# Side-chain swaps in a nanobody against a PTS EIIB type-4 domain

The nanobody covers a surface of its target, a PTS EIIB type-4 domain-containing protein, where a helix with exposed hydrophobic side chains lies beside loops bearing charged residues. All structures and binding effects described here come from computation, not measurement.

Target sequence: MAISFLRIDDRLIHGQMAASWIGSSPCDGIVVVDDDAAANEIQKKVLLSILPSVKTWVFSISEATEKLPKVIESQKQYYVVVRSASALNRLAGQIPQLLKARSKVNVGPLSKRADAIAVNKGQSIVPEEIPAFRQLAGLGFSIEFRLLPDTVAVSWESVAKKLAG

Starting nanobody: QVQLQESGGGLVQAGGSLRLSCTTSGFTLRDHVLSWFRQAPGEEREFVGAIVIPYDITDYADSVKGRFTISRDNAKNTFYLQMNSLKTEDTAVYYCAAIGLYDILRGGPFSYWGQGTQVTVSS

Here is the predicted structure of the unmutated complex.
């Protein structure tokens, strides 16, 4: 279907990781949804340049509310990237059809913060994002922590069980 | 230890040209955004321009577009601001700055700054 990959990544696009995911499945383009990146010319130009052979768009959440329903109806396969679980919650609240279009969410890279919580080999989350992950799961998103296509995945359900005790 | 050092500032007549250099140490230029800022007395520091390494994509403030050019020399760990058609309004202290490519994407502030070099454009 039209959204073939939905990802949370605090760097939005990381070149070698993005190339690995694109190499594992078809990608007709990348849609970055992030208010800060959409408003920052340097961030936007960086994002448009990292993968020069792949069409990339950078939208605010407001712009994405207009543009993503058209993406969902497309016959092409798009990757959609947001910065955080909190940002995905805001986007899903504006676009009711997003969950039905793509319920599986991949979570990307490792946070280096001292208070970050390890969730998978080489992956962590910051504590303030825990409520946002719970909310996404409660909406029906299937959340998976996997760095690369050939690496071990950990579900949010497994992480949430460990956090409870 | 990262250091940035500007050079090449001075006094120049309006309409003239000047080239500033920023010599870096403690990191390679690869995978960084390298930028020039300026600050006139009593004003806030303002963006002049940036270059994104390794893609060599540039961006400039509207006030300098067409007159200023950023370039780099990786072998010398140096990047430059070529300033042409200088105006009295270009009088300021010019700073070079750097940030890692993925640090700018996280919304971080520029990580490294030079001490500044004075450019004075006389009429």
């Amino acid at each position: 279907m039209a959204i073939s990959f939905l990802r949370i990544d605090d760097r939005l696009i990381h070149g070698q990781m993005a190339a690995s995911w694109i190499g594992s499945s078809p990608c007709d383009g990348i849609v970055v949804v992030d208010d800060d990146a959409a408003a920052n010319e340097i961030q936007k130009k960086v994002l448009l340049s990292i993968l020069p052979s792949v069409k990339t768009w950078v939208f605010s959440i407001s712009e994405a509310t207009e543009k993503l329903p058209k993406v969902i109806e497309s016959q092409k396969q798009y990757y959609v990237v947001v910065r955080s679980a909190s940002a995905l919650n805001r986007l899903a609240g504006q676009i009711p059809q997003l969950l039905k279009a793509r319920s599986k969410v991949n979570v990307g890279p490792l946070s280096k913060r001292a208070d970050a919580i390890a969730v998978n080999k080489g992956q962590s989350i910051v504590p303030e994002e825990i409520p946002a992950f719970r909310q996404l799961a409660g909406l029906g998103f299937s959340i998976e922590f996997r760095l690369l296509p050939d690496t071990v995945a950990v579900s949010w359900e497994s992480v949430a069980k460990k956090l409870a005790g | 230890q990262v250091q940035l050092q500007e050079s090449g500032g001075g006094l120049v007549q309006a309409g003239g040209s000047l080239r500033l250099s920023c010599t870096t140490s403690g990191f390679t230029l690869r995978d960084h955004v390298l930028s020039w800022f300026r600050q006139a007395p009593g004003e806030e520091r303002e963006f002049v321009g940036a270059i994104v390494i390794p893609y060599d994509i540039t961006d400039y403030a509207d006030s300098v577009k067409g007159r200023f050019t950023i370039s780099r020399d990786n072998a010398k760990n140096t990047f430059y601001l070529q300033m042409n058609s200088l105006k009295t309004e270009d009088t300021a202290v010019y700073y070079c700055a750097a940030i890692g490519l993925y640090d700018i994407l996280r919304g971080g502030p520029f990580s490294y700054w030079g001490q500044g070099t004075q450019v004075t454009v006389s009429s």

Numbering runs sequentially along each chain, not by an antibody scheme. Each variant is made from and compared with the current lead, initially the starting nanobody.

## L101M

L101, in the binder's CDR3 loop, rests against V46 on the target helix. What does flexible methionine do here?

Prediction: Predicted binding is about the same, and the swap is not kept. M101 also touches target V46, suggesting that either hydrophobic chain serves.

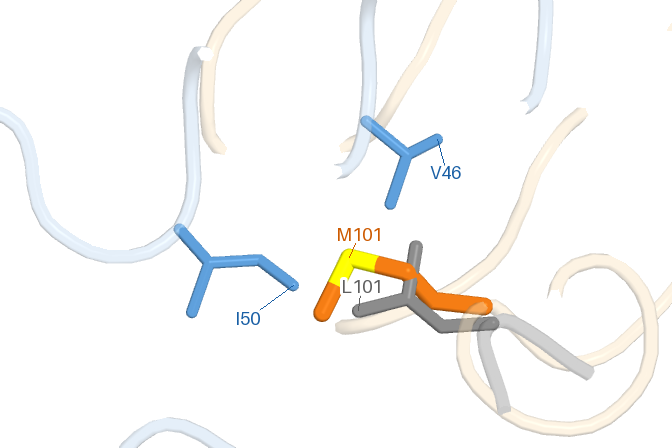
L101M near target V46 and I50, with the old side chain gray, the new one orange and target residues blue. Only one of the repeated predictions is pictured each time, with dashes for its possible hydrogen bonds; some don't hold up in repeat predictions, and the text doesn't count them.

## I104T and R106Y

In CDR3, the backbone of I104 hydrogen-bonds to target Q43, while R106 lies against target D10 and R11, forming a salt bridge with D10. How do threonine and tyrosine fare in their places?

Prediction: Binding is predicted to be far weaker, with no reliable pose. Losing the salt bridge may contribute, but the two effects cannot be separated.

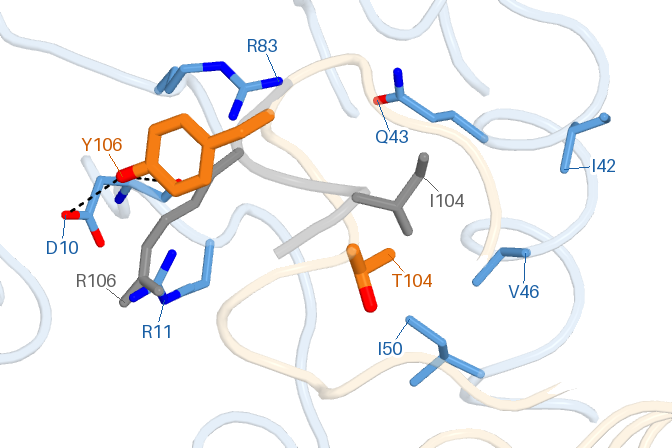
I104T and R106Y with target residues including D10, R11, I42 and Q43.

## D59G and R106K

Binder D59 in CDR2 forms a salt bridge with target K45, as binder R106 does with target D10. What follows when they become glycine and lysine?

Prediction: The pair gives weaker predicted binding and an uncertain pose. Glycine removes a charge and lysine reshapes one, so either could be responsible.

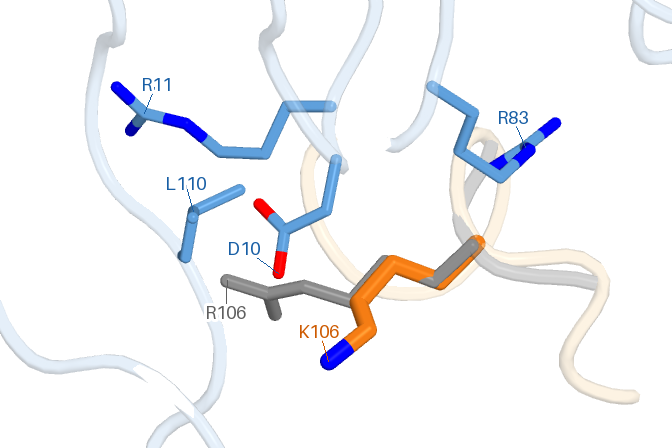
R106K near target D10, R11, R83 and L110.

## L105G

CDR3's L105 nestles among target R11, Q43, V46 and L47, and its backbone hydrogen-bonds to target R83. What is the effect of glycine?

Prediction: Predicted binding is much weaker, and the binder cannot be placed with confidence. Leucine probably fills a hollow between helix and loops that glycine leaves empty.

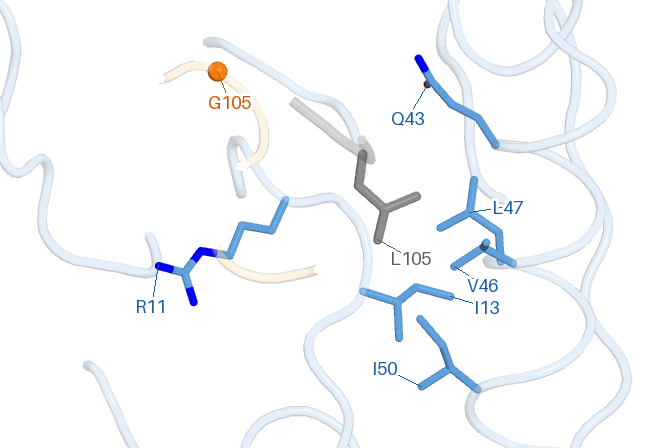
L105G laid onto the earlier pose, among target residues including R11, Q43, V46 and L47.

## L101V

Binder L101 contacts target V46. How does the shorter, beta-branched valine compare?

Prediction: Modelled binding is essentially unchanged, so leucine stays. V101 still meets target V46, and binder Y55 picks up a contact with target P52 to no clear benefit.

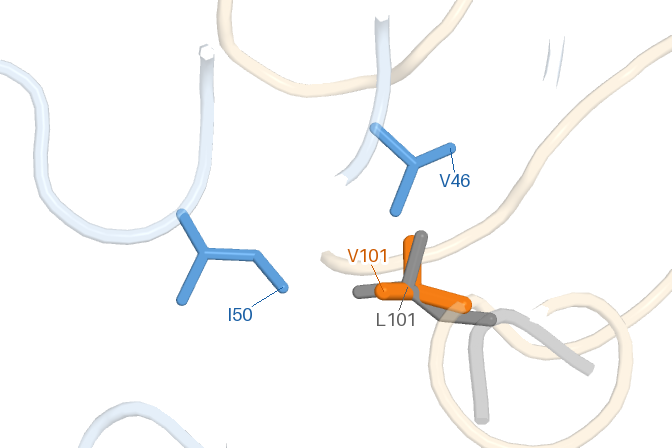
L101V beside target V46 and I50.

## L101I

Isoleucine matches leucine's size but branches nearer the backbone. What happens when it replaces binder L101 against target V46?

Prediction: Predicted binding is stronger, and this variant becomes the current lead. I101 only grazes target V46, so the contacts do not explain the gain.

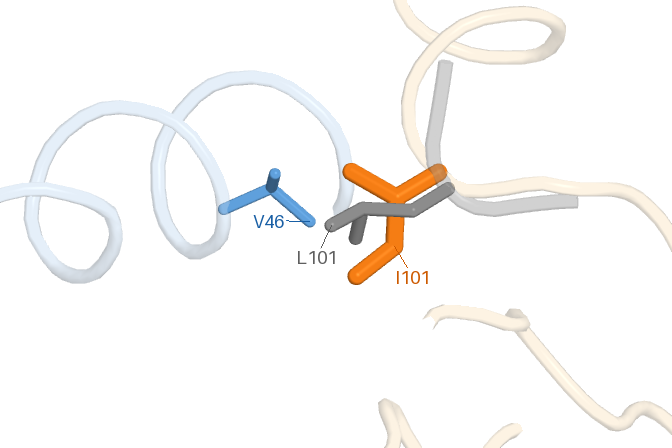
L101I beside target V46.

## Y102N

Y102 in CDR3 leans on target R11 and H14 and hydrogen-bonds to the backbone of target G15. How does asparagine, smaller and polar, fare?

Prediction: Far weaker binding is predicted, without a dependable pose. Asparagine can form hydrogen bonds, but it probably lacks the reach and broad face of the tyrosine ring.

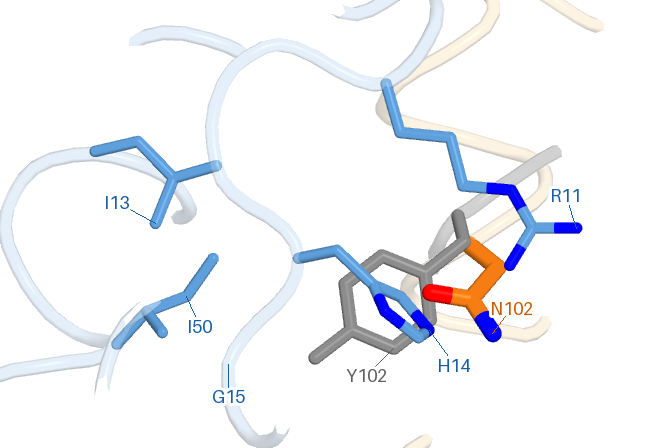
Y102N near target R11, I13, H14, G15 and I50.

## L105D and R106A

Binder L105 sits among target R11, Q43, V46 and L47. Its neighbour R106 pairs with target D10 and, in the current lead, touches target R11 and K112. What do aspartate and alanine do here?

Prediction: Together they make predicted binding far weaker, and no trustworthy pose emerges. A charge in a largely hydrophobic hollow and a missing salt bridge are both plausible causes.

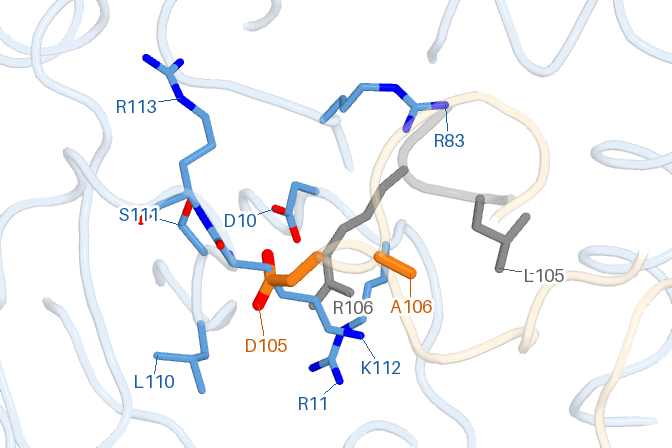
L105D and R106A laid onto the earlier pose, with target residues including D10, R11, R83 and K112.

## G107R

G107 in CDR3 only brushes target Q43 and R83. What comes of adding a long, positive side chain?

Prediction: Computed binding is weaker. R107 forms a salt bridge with target D36 but also presses against the positive target R83, and binder I104 loses its backbone hydrogen bond to target Q43. These costs seem to outweigh the new pairing.

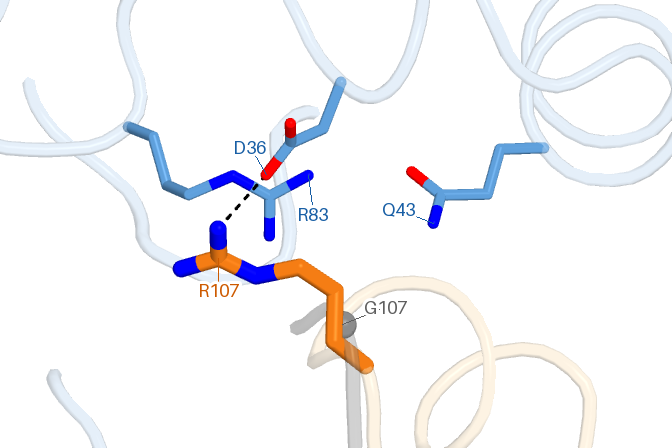
G107R with target D36, Q43 and R83.

## I104F

Binder I104 engages target Q43 through a backbone hydrogen bond. What changes with an aromatic ring at this position?

Prediction: Predicted binding is far stronger, and F104 joins I101 in the current lead. It keeps the hydrogen bond and lies against target I42 and Q43, probably covering helix surface that isoleucine leaves exposed. Elsewhere in the binder, I57 gains contact with target V46, V33 leaves target I42, and T58 loses its backbone hydrogen bond to target K45.

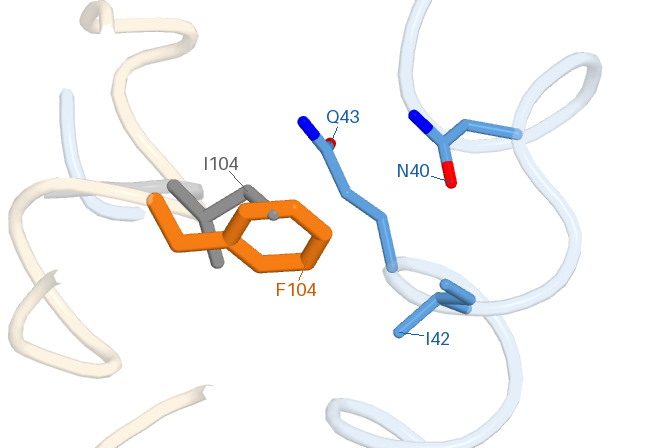
I104F near target N40, I42 and Q43.

## D59I

In the current lead, CDR2's D59 rests on target I42. How does hydrophobic isoleucine suit this spot?

Prediction: The swap leaves predicted binding much weaker. I59 touches target I42 and K45, but the pose shifts. Among other changes, binder I57 moves from target K45 and V46 to S49, which binder Y55 no longer reaches. Aspartate's charge near target K45 may help keep CDR2 aligned.

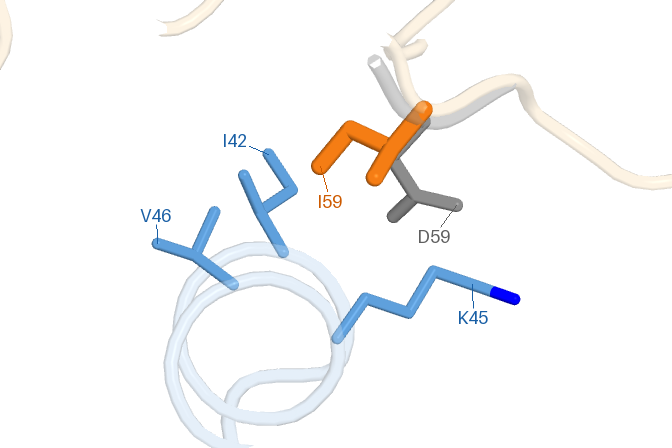
D59I with target I42, K45 and V46, the old binder laid onto the new pose.

## Y55N

Y55 in CDR2 lies against target S49. What does asparagine offer beside this small polar residue?

Prediction: Binding is expected to be weaker. N55 hydrogen-bonds to target S49 and binder V52 reaches target I42, but binder I57 loses target V46. The new bond apparently does not repay the loss of the ring.

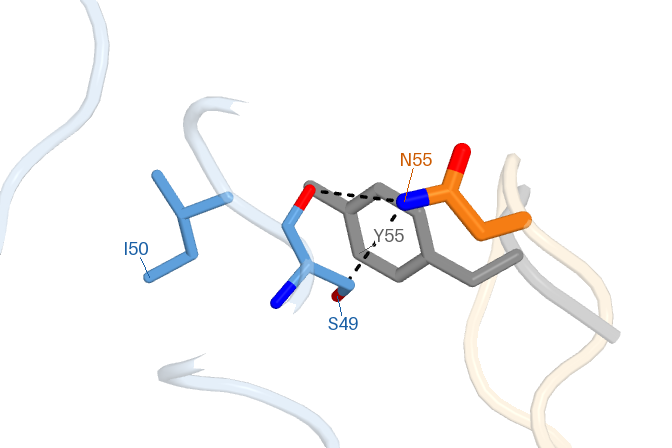
Y55N beside target S49 and I50.

## V52E

CDR2's V52 meets target V46. What happens with the longer, negatively charged glutamate?

Prediction: Modelled binding becomes far weaker, and the pose is unresolved. A carboxylate is probably costly to bury against this hydrophobic part of the helix.

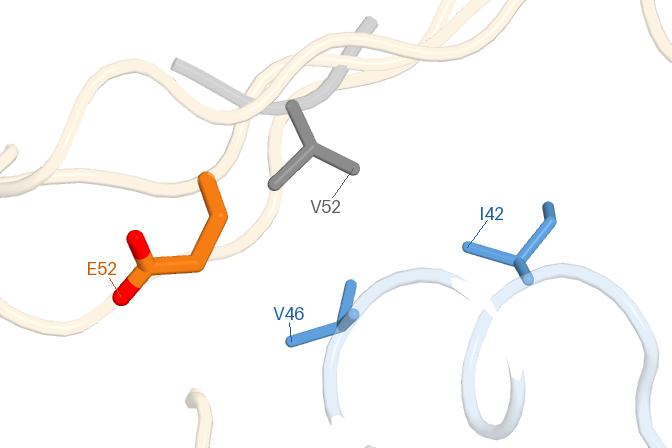
V52E near target I42 and V46.

## R106I

Binder R106 forms a salt bridge with target D10 but also sits close to the like-charged target R11. How does uncharged isoleucine change the balance?

Prediction: Predicted binding is far weaker. I106 still touches both residues, but the salt bridge is gone and binder L105 loses contact with target R11. Pairing with D10 appears to matter more than any repulsion.

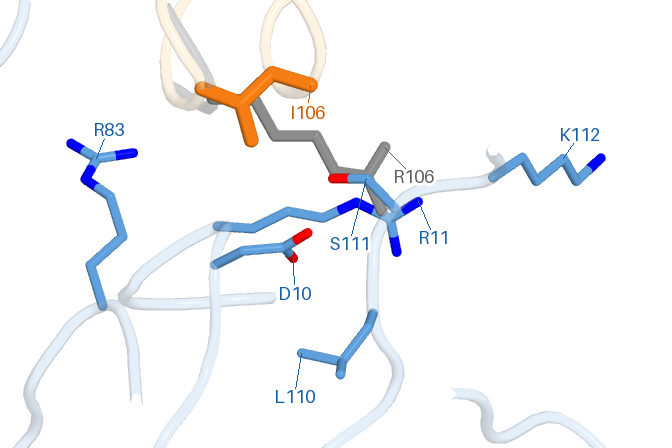
R106I with target residues including D10, R11 and R83.

## V52Y

Binder V52 presents a compact side chain to target V46. How does a large aromatic one compare?

Prediction: Tyrosine gives much weaker predicted binding. Y52 keeps the contact, binder I101 also reaches target V46, and binder T58 regains its hydrogen bond to target K45. However, binder Y55 and I57 lose target S49 and V46 respectively, suggesting that the ring displaces its neighbours.

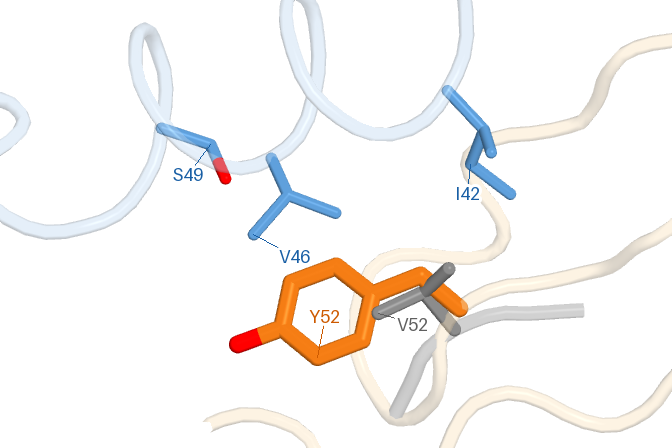
V52Y near target I42, V46 and S49.

## A50F

A50 in CDR2 makes only glancing contact with target I42. What does the greater reach of phenylalanine bring?

Prediction: Computed binding is far weaker. F50 does lie against target I42, but binder L105 loses target R11. The added bulk may disturb how CDR3 seats.

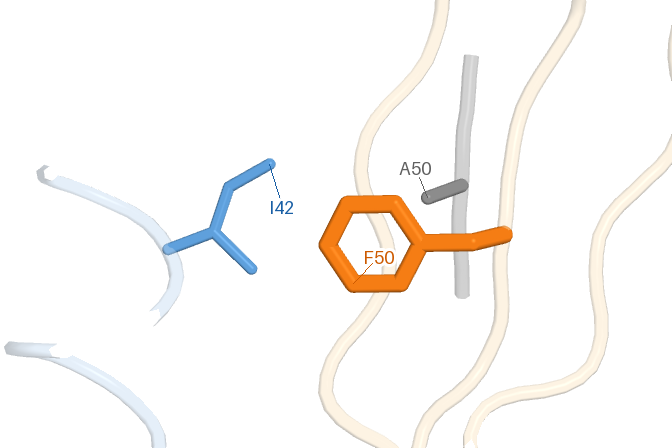
A50F beside target I42.

## F104Q

Binder F104 covers target I42 and Q43, with a backbone hydrogen bond to Q43. How does polar glutamine fare?

Prediction: Much weaker binding is predicted. Q104 retains both interactions with target Q43 but loses I42, and binder L105 parts from target R11. Isoleucine here also lacks firm contact with I42, which supports the idea that covering it matters.

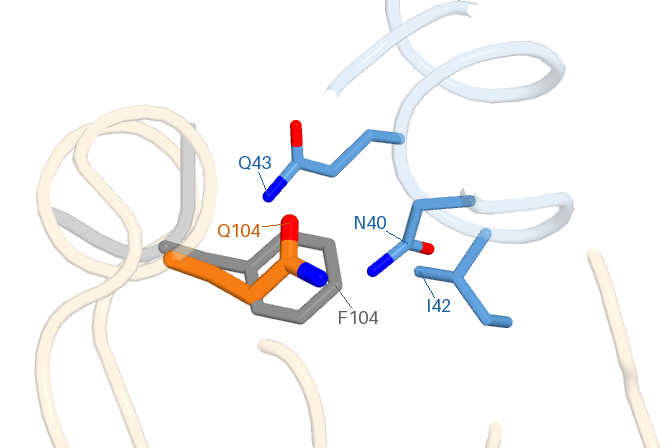
F104Q near target N40, I42 and Q43.

## P54R and G108L

Neither P54 in CDR2 nor G108 in CDR3 touches the target consistently. What results when they become arginine and leucine?

Prediction: Predicted binding is stronger, and both swaps are kept. Neither new side chain makes a lasting target contact, but binder Y55 gains target V46, binder D59 gains target E41, and the backbone of binder T58 hydrogen-bonds to target K45. The effect may be indirect, through loop shape, and cannot be assigned to either swap alone.

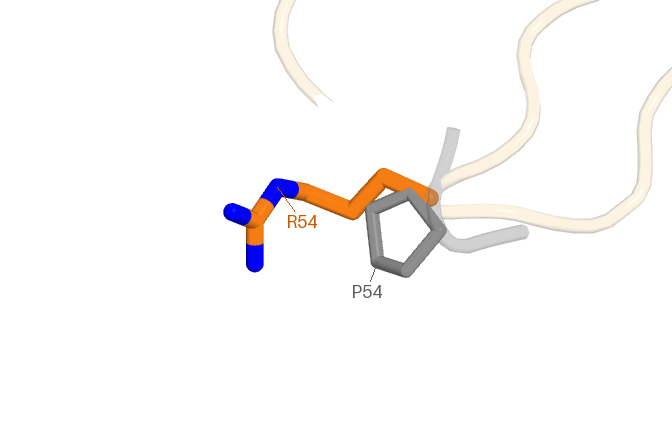
P54R, with no target residue close enough to be drawn.

## The design with P54R, L101I, I104F and G108L

The best design overall carries these four swaps. Its interface is modelled with confidence, and its predicted binding is far stronger than that of the starting nanobody.

Final sequence: QVQLQESGGGLVQAGGSLRLSCTTSGFTLRDHVLSWFRQAPGEEREFVGAIVIRYDITDYADSVKGRFTISRDNAKNTFYLQMNSLKTEDTAVYYCAAIGIYDFLRGLPFSYWGQGTQVTVSS

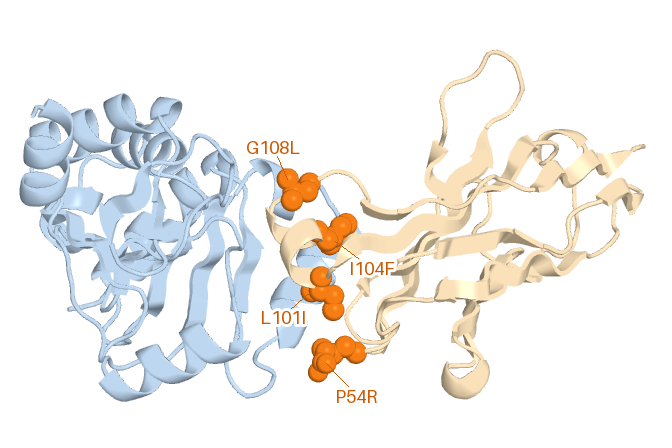
The whole final complex, target pale blue and binder pale orange, with side chains that differ from the start as orange spheres.

## What this target wants from a binder

In CDR3, the predictions favor tyrosine at 102 reaching target R11, H14 and G15, and phenylalanine at 104 over target I42 and Q43. They also favor leucine at 105 between helix and loops, and arginine at 106 paired with target D10. Position 101 tolerates several hydrophobic side chains, with isoleucine preferred.

In CDR2, they favor compact residues at 50 and 52 against target I42 and V46, tyrosine at 55 beside target S49, and aspartate at 59 near target K45. Away from direct contact, binder R54 and L108 are favored as a pair.

The predictions argue against bulk at binder positions 50 and 52, a negative charge at 52, and arginine at 107 beside target R83. They also disfavor giving up the rings at 55, 102 and 104, the leucine at 105, or the charges at 59 and 106.